Designing a minibinder against a TerB family tellurite resistance protein from Bacteroidota

Target sequence: MKQILQLLIIFLSGPAFAQYDPGATMMIAQNNLMYNNTIQSFVNQNIMNDIAYGKAGSRTKKAGTKAKSSVNNAAFLFGPSVTTSQTVQQDIINTIKQKNHQVGNSLEKAFKLDKPFPRYVTYLKSLGLDVQHNYADAFAAYILGMWRIANKAADPGADKIQAVREQVTLTLDVAGWSNEQKQEAAEYMIYDLILANESYNSAKKEGMIKEARAYSDMVHNRFLRKNQLDLRSMTLSKNGLTKKL

Starting binder: MEDSKYFREFRKEARKQARKKLKKARSSSSSSSSREAIRDVLAFFVSPLGFGGPGDVSEEDLALALDILE

Structure prediction before any mutation:
Amino acid sequence: MKQILQLLIIFLSGPAFAQYDPGATMMIAQNNLMYNNTIQSFVNQNIMNDIAYGKAGSRTKKAGTKAKSSVNNAAFLFGPSVTTSQTVQQDIINTIKQKNHQVGNSLEKAFKLDKPFPRYVTYLKSLGLDVQHNYADAFAAYILGMWRIANKAADPGADKIQAVREQVTLTLDVAGWSNEQKQEAAEYMIYDLILANESYNSAKKEGMIKEARAYSDMVHNRFLRKNQLDLRSMTLSKNGLTKKL
Amino acid sequence: MEDSKYFREFRKEARKQARKKLKKARSSSSSSSSREAIRDVLAFFVSPLGFGGPGDVSEEDLALALDILE
Repeated sequence: MKQILQLLIIFLSGPAFAQYDPGATMMIAQNNLMYNNTIQSFVNQNIMNDIAYGKAGSRTKKAGTKAKSSVNNAAFLFGPSVTTSQTVQQDIINTIKQKNHQVGNSLEKAFKLDKPFPRYVTYLKSLGLDVQHNYADAFAAYILGMWRIANKAADPGADKIQAVREQVTLTLDVAGWSNEQKQEAAEYMIYDLILANESYNSAKKEGMIKEARAYSDMVHNRFLRKNQLDLRSMTLSKNGLTKKL
Repeated sequence: MEDSKYFREFRKEARKQARKKLKKARSSSSSSSSREAIRDVLAFFVSPLGFGGPGDVSEEDLALALDILE
């Protein structure tokens, strides 16, 4: 009797996942981003250094490299849910409102009237990064955008953007992630990029040089402290993001 | 890339509220309480710039943010 009821719940559980607690969803996505597939693991891996300098090339050029890249690329795909997107945005707004109502209300207005998320999705897709359907593309946009702020760099060319995309695709592992987990993590990363990039670019445009420098330093310091990644020691080339030394 | 009117307003509101809390925290005279209150405010500026608690803002970021607000 209980086993039959449990099986029925499993068969009916597909739509039910969309109705769970939004706070729990954000927590799961953040934990998965920080714990199971962290930027720190990606960037500190010897694999990425070996790929950048060609040391792992003879091992990775076994017959499976192209097939592996194709399979890994499909693993990053997700079908975006409107409900999940609304949950992510509202959770970000609510988090800020809990800290300060006036600031949170202002952020809510900015998200809903300026609509930066669809604007960034459109812009990034024009650069060859489909962040709305591909977690690896969202990660590439995120790390490259933060690298640009930390280094006060100009916008990179399309060939270098594609190099970072390929580098990320070869390095990340999302095995066991659900469709919803990929979407949530991707959208949280893009919102993080929006907040950092809008602050930095706005300060630069207003001639607030001290503030722009401080935002660049904050991005650098956060990645160094949280992710063990020295963005300022990295350069962007045809081989993606590699260490200068 | 087009400037966002409401994001500029958000940034201005965040600075305004940060300055108000900084002034209030300094009048409390407790250095421990002042630093914690300042970190609460600075979570608006650090990435995930709106998600972190007081412990997510490093001493280096605190110094940078104080320099901006003053």

Every structure and binding outcome here is computed, and none has been measured.

Trial 1. In the starting binder, Glu2 grazes target Arg119, Asp3 forms a salt bridge with target Lys205, and Ser58 rests on target Arg225. What are Glu2Lys, Asp3Leu and Ser58Arg likely to do to binding? Result: Likely diminish it greatly, with no reliable pose predicted. Removing two acids and adding two bases near positive target residues may cause repulsion. The starting binder remains the working design.

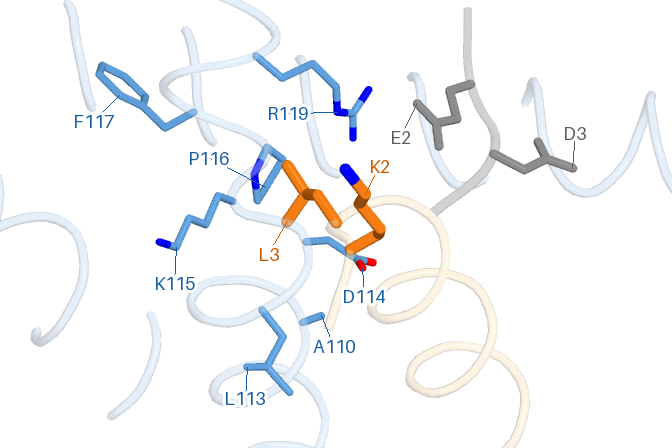
Asp3Leu and Glu2Lys with target Asp114, Lys115 and Arg119, showing old side chains in gray, new ones in orange and target residues in blue. Only one of the repeated predictions is pictured each time, with dashes for its possible hydrogen bonds; some don't hold up in repeat predictions, and the text doesn't count them.

Trial 2. Binder Ala18, Pro48 and Phe51 make no lasting target contact. If Ala18Val, Pro48Ala and Phe51Leu were adopted, would they be worth keeping? Result: Yes, predicted binding improves greatly, and all three enter the working design. Leu51 packs against target Ala196, Tyr215 and Met218, Ala48 brushes target Ile96 and Leu195, and Val18 makes no steady contact. Binder Leu49 trades target Leu195 for Tyr215 and gains a backbone hydrogen bond to Ser199. This stretch may fit the hydrophobic surface better, though no swap can be credited alone.

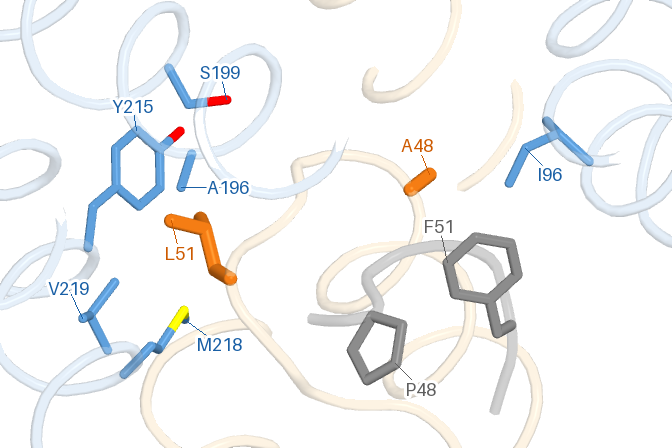
Phe51Leu and Pro48Ala with target Ile96, Ala196, Tyr215 and Met218.

Trial 3. Binder Tyr6 lies against target Lys109, Ala110, Leu113 and Asp114, while Phe7 sits among target residues including Phe111, Pro116, Ile194 and Leu195. Binder Glu60 skims target Asn221. Do Tyr6Met, Phe7Arg and Glu60Asn favour or disfavour binding? Result: They strongly disfavour predicted binding, and the model cannot place the binder confidently. Putting a charge into Phe7's largely hydrophobic pocket is a plausible cause.

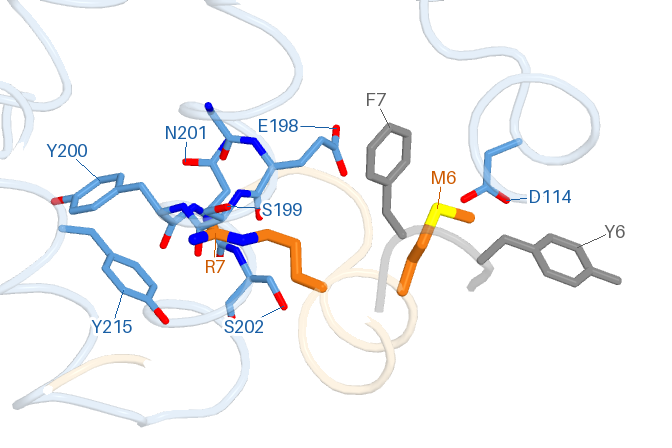
Phe7Arg and Tyr6Met with target Asp114, Glu198 and Ser202.

Trial 4. Binder Phe45 brushes target Tyr215, Leu51 contacts target Ala196, Tyr215 and Met218, and Leu64 contacts target Ala214 and Met218. Would you tag Phe45His, Leu51Tyr and Leu64Tyr better, worse or tie? Result: Far worse in the prediction, without a dependable pose. Two bulky tyrosines may crowd the surface around target Met218.

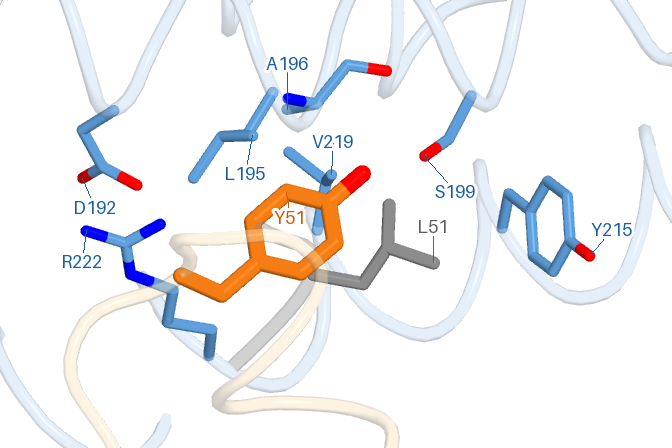
Leu51Tyr with target Ala196, Tyr215 and Val219.

Trial 5. Binder Phe7 fills its pocket, Leu49 leans on target Tyr215, and Leu64 on target Ala214 and Met218. Is binding preserved, improved or reduced following Phe7Gln, Leu49Met and Leu64Val? Result: Sharply reduced, by prediction, and the pose becomes uncertain. Glutamine is neutral, so losing the hydrophobic ring at position 7 may matter even without adding a charge, although both leucines change too.

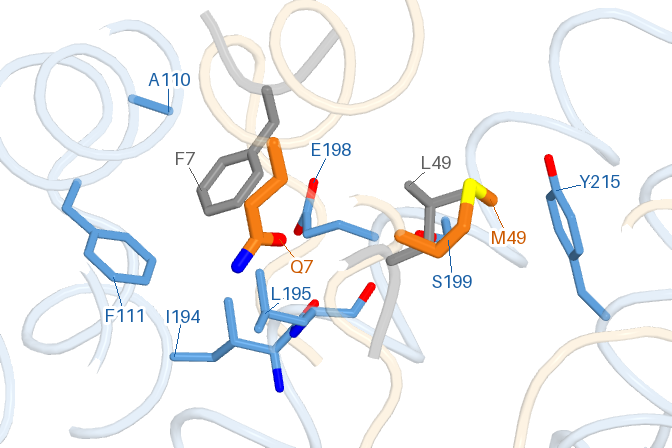
Phe7Gln and Leu49Met with target Phe111, Ile194, Leu195 and Tyr215.

Trial 6. Binder Ser4 hydrogen-bonds to target Glu198, Gln17 lies along target Asn100, Gln102 and Val103, and Val46 touches target Met218. Do Ser4Glu, Gln17His and Val46Ala strengthen the binder's hold? Result: No, modelled binding gets much weaker, and no convincing pose emerges. Glu4 could repel target Glu198, histidine may fit less well than flexible glutamine, and alanine offers less surface for packing.

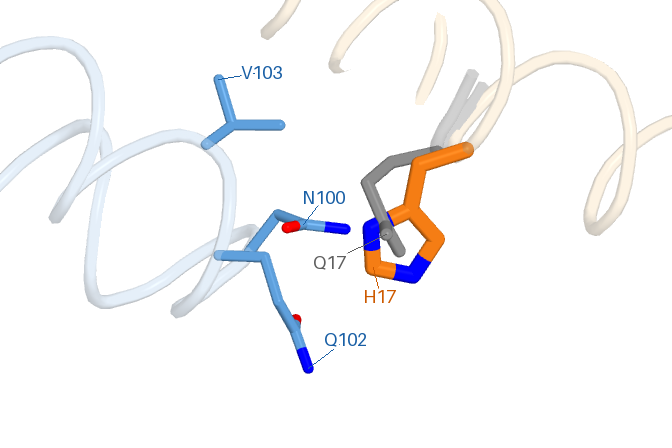
Gln17His with target Asn100, Gln102 and Val103.

Trial 7. Binder Glu2 grazes target Asp114 and Arg119, Tyr6 covers target Lys109, Ala110, Leu113 and Asp114, and Leu49 meets target Ser199 and Tyr215. What are Glu2Ala, Tyr6Ala and Leu49Ser likely to do to binding? Result: Likely diminish it greatly. Of tyrosine's partners, Ala6 keeps only Ala110. Ser49 retains the backbone hydrogen bond to Ser199 but loses Tyr215. The smaller side chains probably leave both patches underfilled.

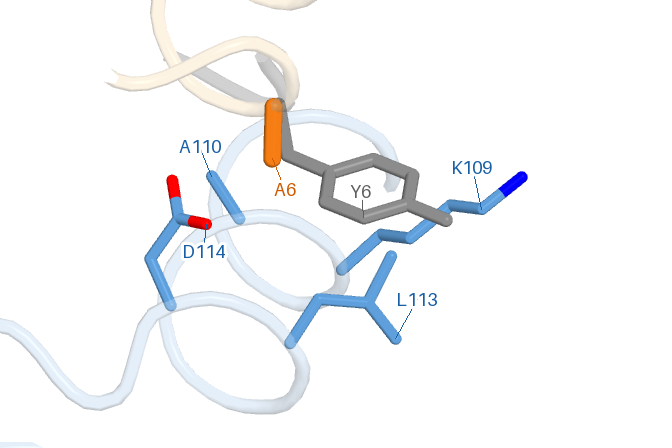
Tyr6Ala with target Lys109, Ala110, Leu113 and Asp114.

Trial 8. Binder Tyr6 spans that same patch, while Arg8 and Gly52 just reach target Glu206 and Arg222, respectively. Would Tyr6Arg, Arg8Tyr and Gly52Trp be worth adopting? Result: No, predicted binding declines steeply. Yet Arg6 forms a salt bridge with target Asp114, Tyr8 packs on Glu206, and Trp52 on Arg222. These contacts do not explain the decline, though losing the tyrosine ring or glycine's flexibility might.

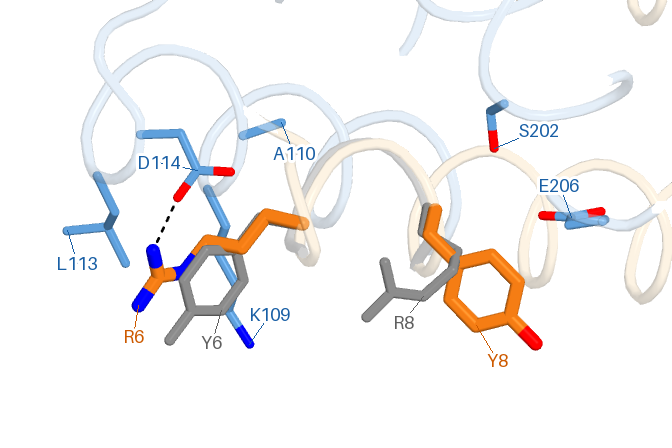
Tyr6Arg and Arg8Tyr with target Leu113, Asp114 and Glu206.

Trial 9. Binder Leu49 and Leu51 share target Tyr215, and Gly50 between them skirts target Asp192, Leu195, Ala196 and Arg222. Do Leu49His, Gly50Arg and Leu51Met favour or disfavour binding? Result: They heavily disfavour it in the model, leaving the binder's placement unsettled. Arginine may be too large for glycine's spot, and histidine too polar to replace leucine.

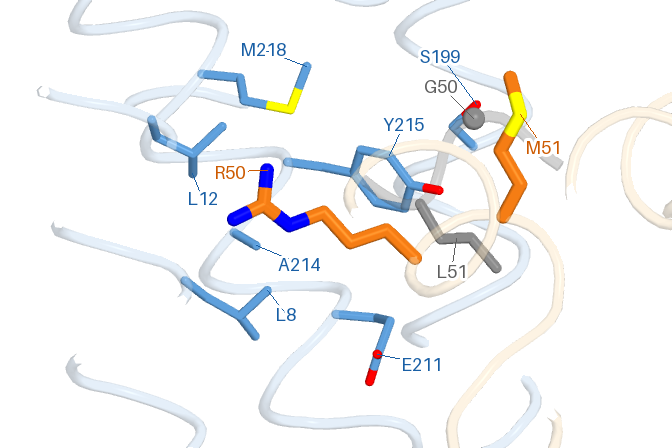
Leu51Met and Gly50Arg with target Ser199, Tyr215 and Met218.

Trial 10. Binder Ser4 bonds to target Glu198, Tyr6 lies on target Leu113 and its neighbours, and Phe7 occupies the pocket bordered by target Asp114 and Glu198. Are Ser4Ala, Tyr6Phe and Phe7Glu better, worse or a tie? Result: Far worse, as computed, with no trustworthy pose. Glutamate would bring negative charge into a hydrophobic pocket with an acidic rim, probably masking any effect of the milder Tyr6Phe.

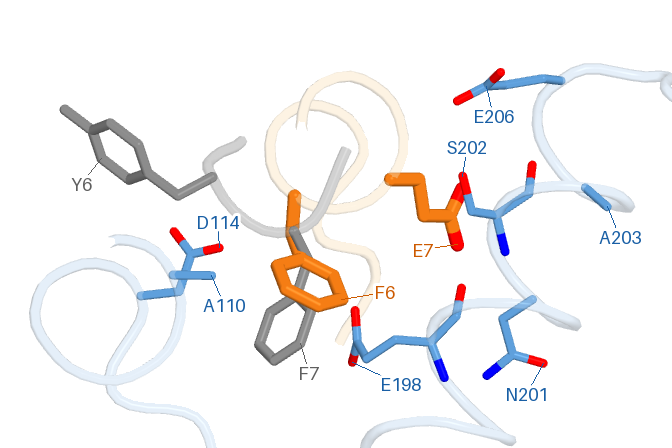
Phe7Glu and Tyr6Phe with target Ala110, Asp114 and Glu198.

Trial 11. Binder Lys5 brushes target Asp114, Tyr6 packs there and bonds to it through the backbone, and Arg8 grazes target Glu206. Is binding preserved, improved or reduced following Lys5Glu, Tyr6Met and Arg8His? Result: Predicted binding is reduced. Glu5 makes no lasting contact, and His8 hydrogen-bonds to Glu206. Met6 keeps most of tyrosine's packing, but binder positions 6 and 7 both lose their backbone bonds to Asp114. Methionine may be only a partial substitute, and Glu5 may repel Asp114.

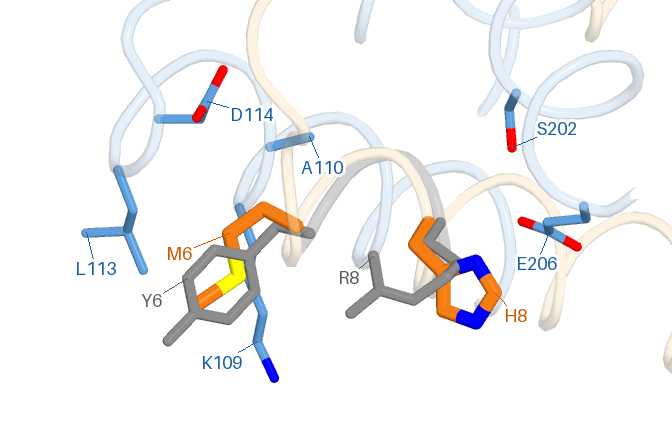
Tyr6Met and Arg8His with target Leu113, Asp114 and Glu206.

Trial 12. Binder Arg11 packs on target Ser199 and hydrogen-bonds to Ser202, Gln17 meets target Asn100, Gln102 and Val103, and Asp67 skims target Lys210. Do Arg11Lys, Gln17Asp and Asp67Gln strengthen the binder's hold? Result: No, predicted binding gets far weaker and the pose is unreliable. Lysine lacks arginine's flat packing surface, and a short, charged aspartate may sit poorly beside Val103.

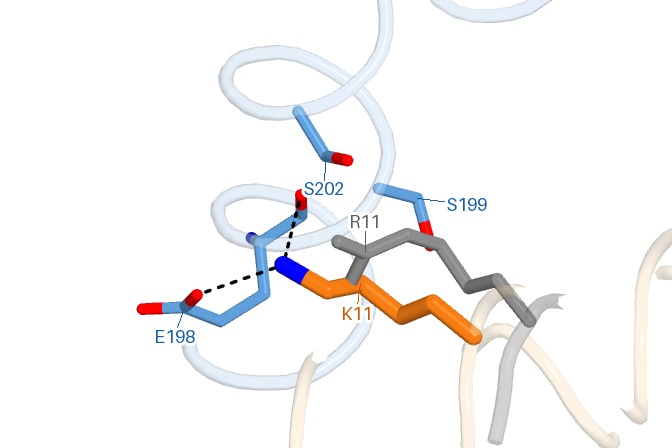
Arg11Lys with target Glu198, Ser199 and Ser202.

Trial 13. Binder Arg15 lightly touches target Met208 and Tyr215, Leu51 packs on target Ala196, Tyr215 and Met218, and Asp67 grazes target Lys210. What are Arg15Lys, Leu51Ala and Asp67Thr likely to do to binding? Result: Likely nothing much, so the working design stands. Lys15 forms a salt bridge with target Glu211, and Thr67 has no steady partner. Ala51 keeps Tyr215 and Met218 and adds a backbone hydrogen bond with target Val219. Position 51 apparently tolerates a small side chain, though gains may be offsetting losses.

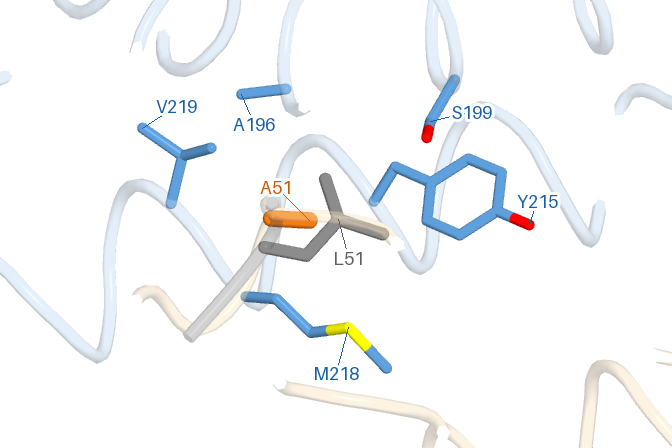
Leu51Ala with target Ala196, Tyr215, Met218 and Val219.

Trial 14. Binder Asp3 brushes target Asp114 and Lys205, Arg11 engages target Ser199 and Ser202, and Asp61 packs on target Met218 and hydrogen-bonds to Asn221. Would Asp3Ser, Arg11Phe and Asp61Asn be worth adopting? Result: Yes, predicted binding improves, and all three join the working design. Phe11 lies across target Glu198, Ser199 and Ser202, suggesting that a flat surface matters more here than charge. Asn61 keeps its predecessor's contacts and adds a hydrogen bond to Met218's backbone, plausibly because an amide can donate one. Ser3 touches the target only lightly. Binder Tyr6 and Phe7 lose their backbone bonds to Asp114, so those seem dispensable. The credit cannot be divided among the swaps.

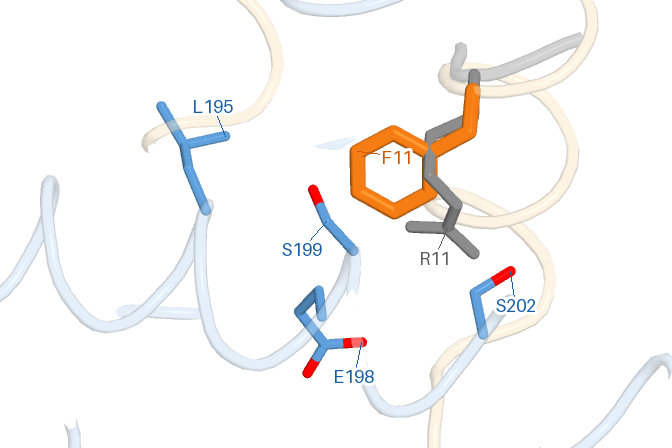
Arg11Phe with target Glu198, Ser199 and Ser202.

Trial 15. Binder Val57 has no lasting target contact, Leu64 rests on target Asp217 and Met218, and Asp67 makes a salt bridge and a backbone hydrogen bond with target Lys210. Do Val57Ile, Leu64Phe and Asp67Glu favour or disfavour binding? Result: They strongly disfavour predicted binding. Ile57 remains without a partner and Phe64 keeps leucine's, but Glu67 only grazes Lys210. The lost bonds may contribute, as may a poorer fit of the ring.

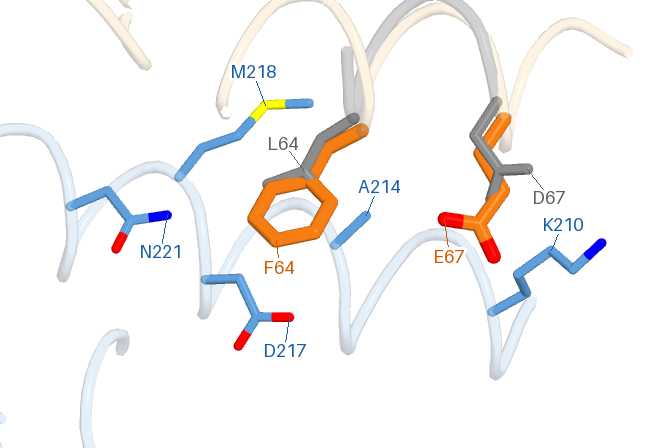
Leu64Phe and Asp67Glu with target Lys210, Asp217 and Met218.

The best design overall comes from trial 14 and carries Asp3Ser, Arg11Phe, Ala18Val, Pro48Ala, Phe51Leu and Asp61Asn. It is predicted to bind far better than the starting binder, with a confidently modelled interface.

Final binder: MESSKYFREFFKEARKQVRKKLKKARSSSSSSSSREAIRDVLAFFVSALGLGGPGDVSEENLALALDILE

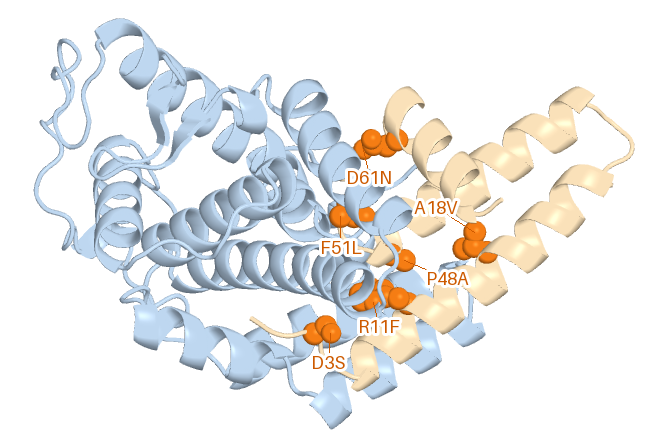
The final complex, with the target in pale blue, the binder in pale orange and side chains that differ from the start as orange spheres.

What does this target want? Since swaps always come in groups, each preference is an inference. On the binder's first helix, the predictions favour Phe7 in the pocket lined by target Phe111, Pro116 and Ile194, Tyr6 over target Leu113, a flat ring at 11 over target Ser199, and neutral Gln17 beside target Val103. Binder Phe10 and Phe44 also pack around Val103 but are untested.

Around target Tyr215 and Met218, the predictions favour modest aliphatic side chains: leucine at binder positions 49 and 64, and leucine or perhaps alanine at 51. They also favour an amide at 61 for hydrogen bonding and, less firmly, aspartate at 67 facing target Lys210. They argue against polar or charged residues at 7, smaller or polar ones at 49, rings at 51 and 64, and bulky replacements for Gly50 and Gly52.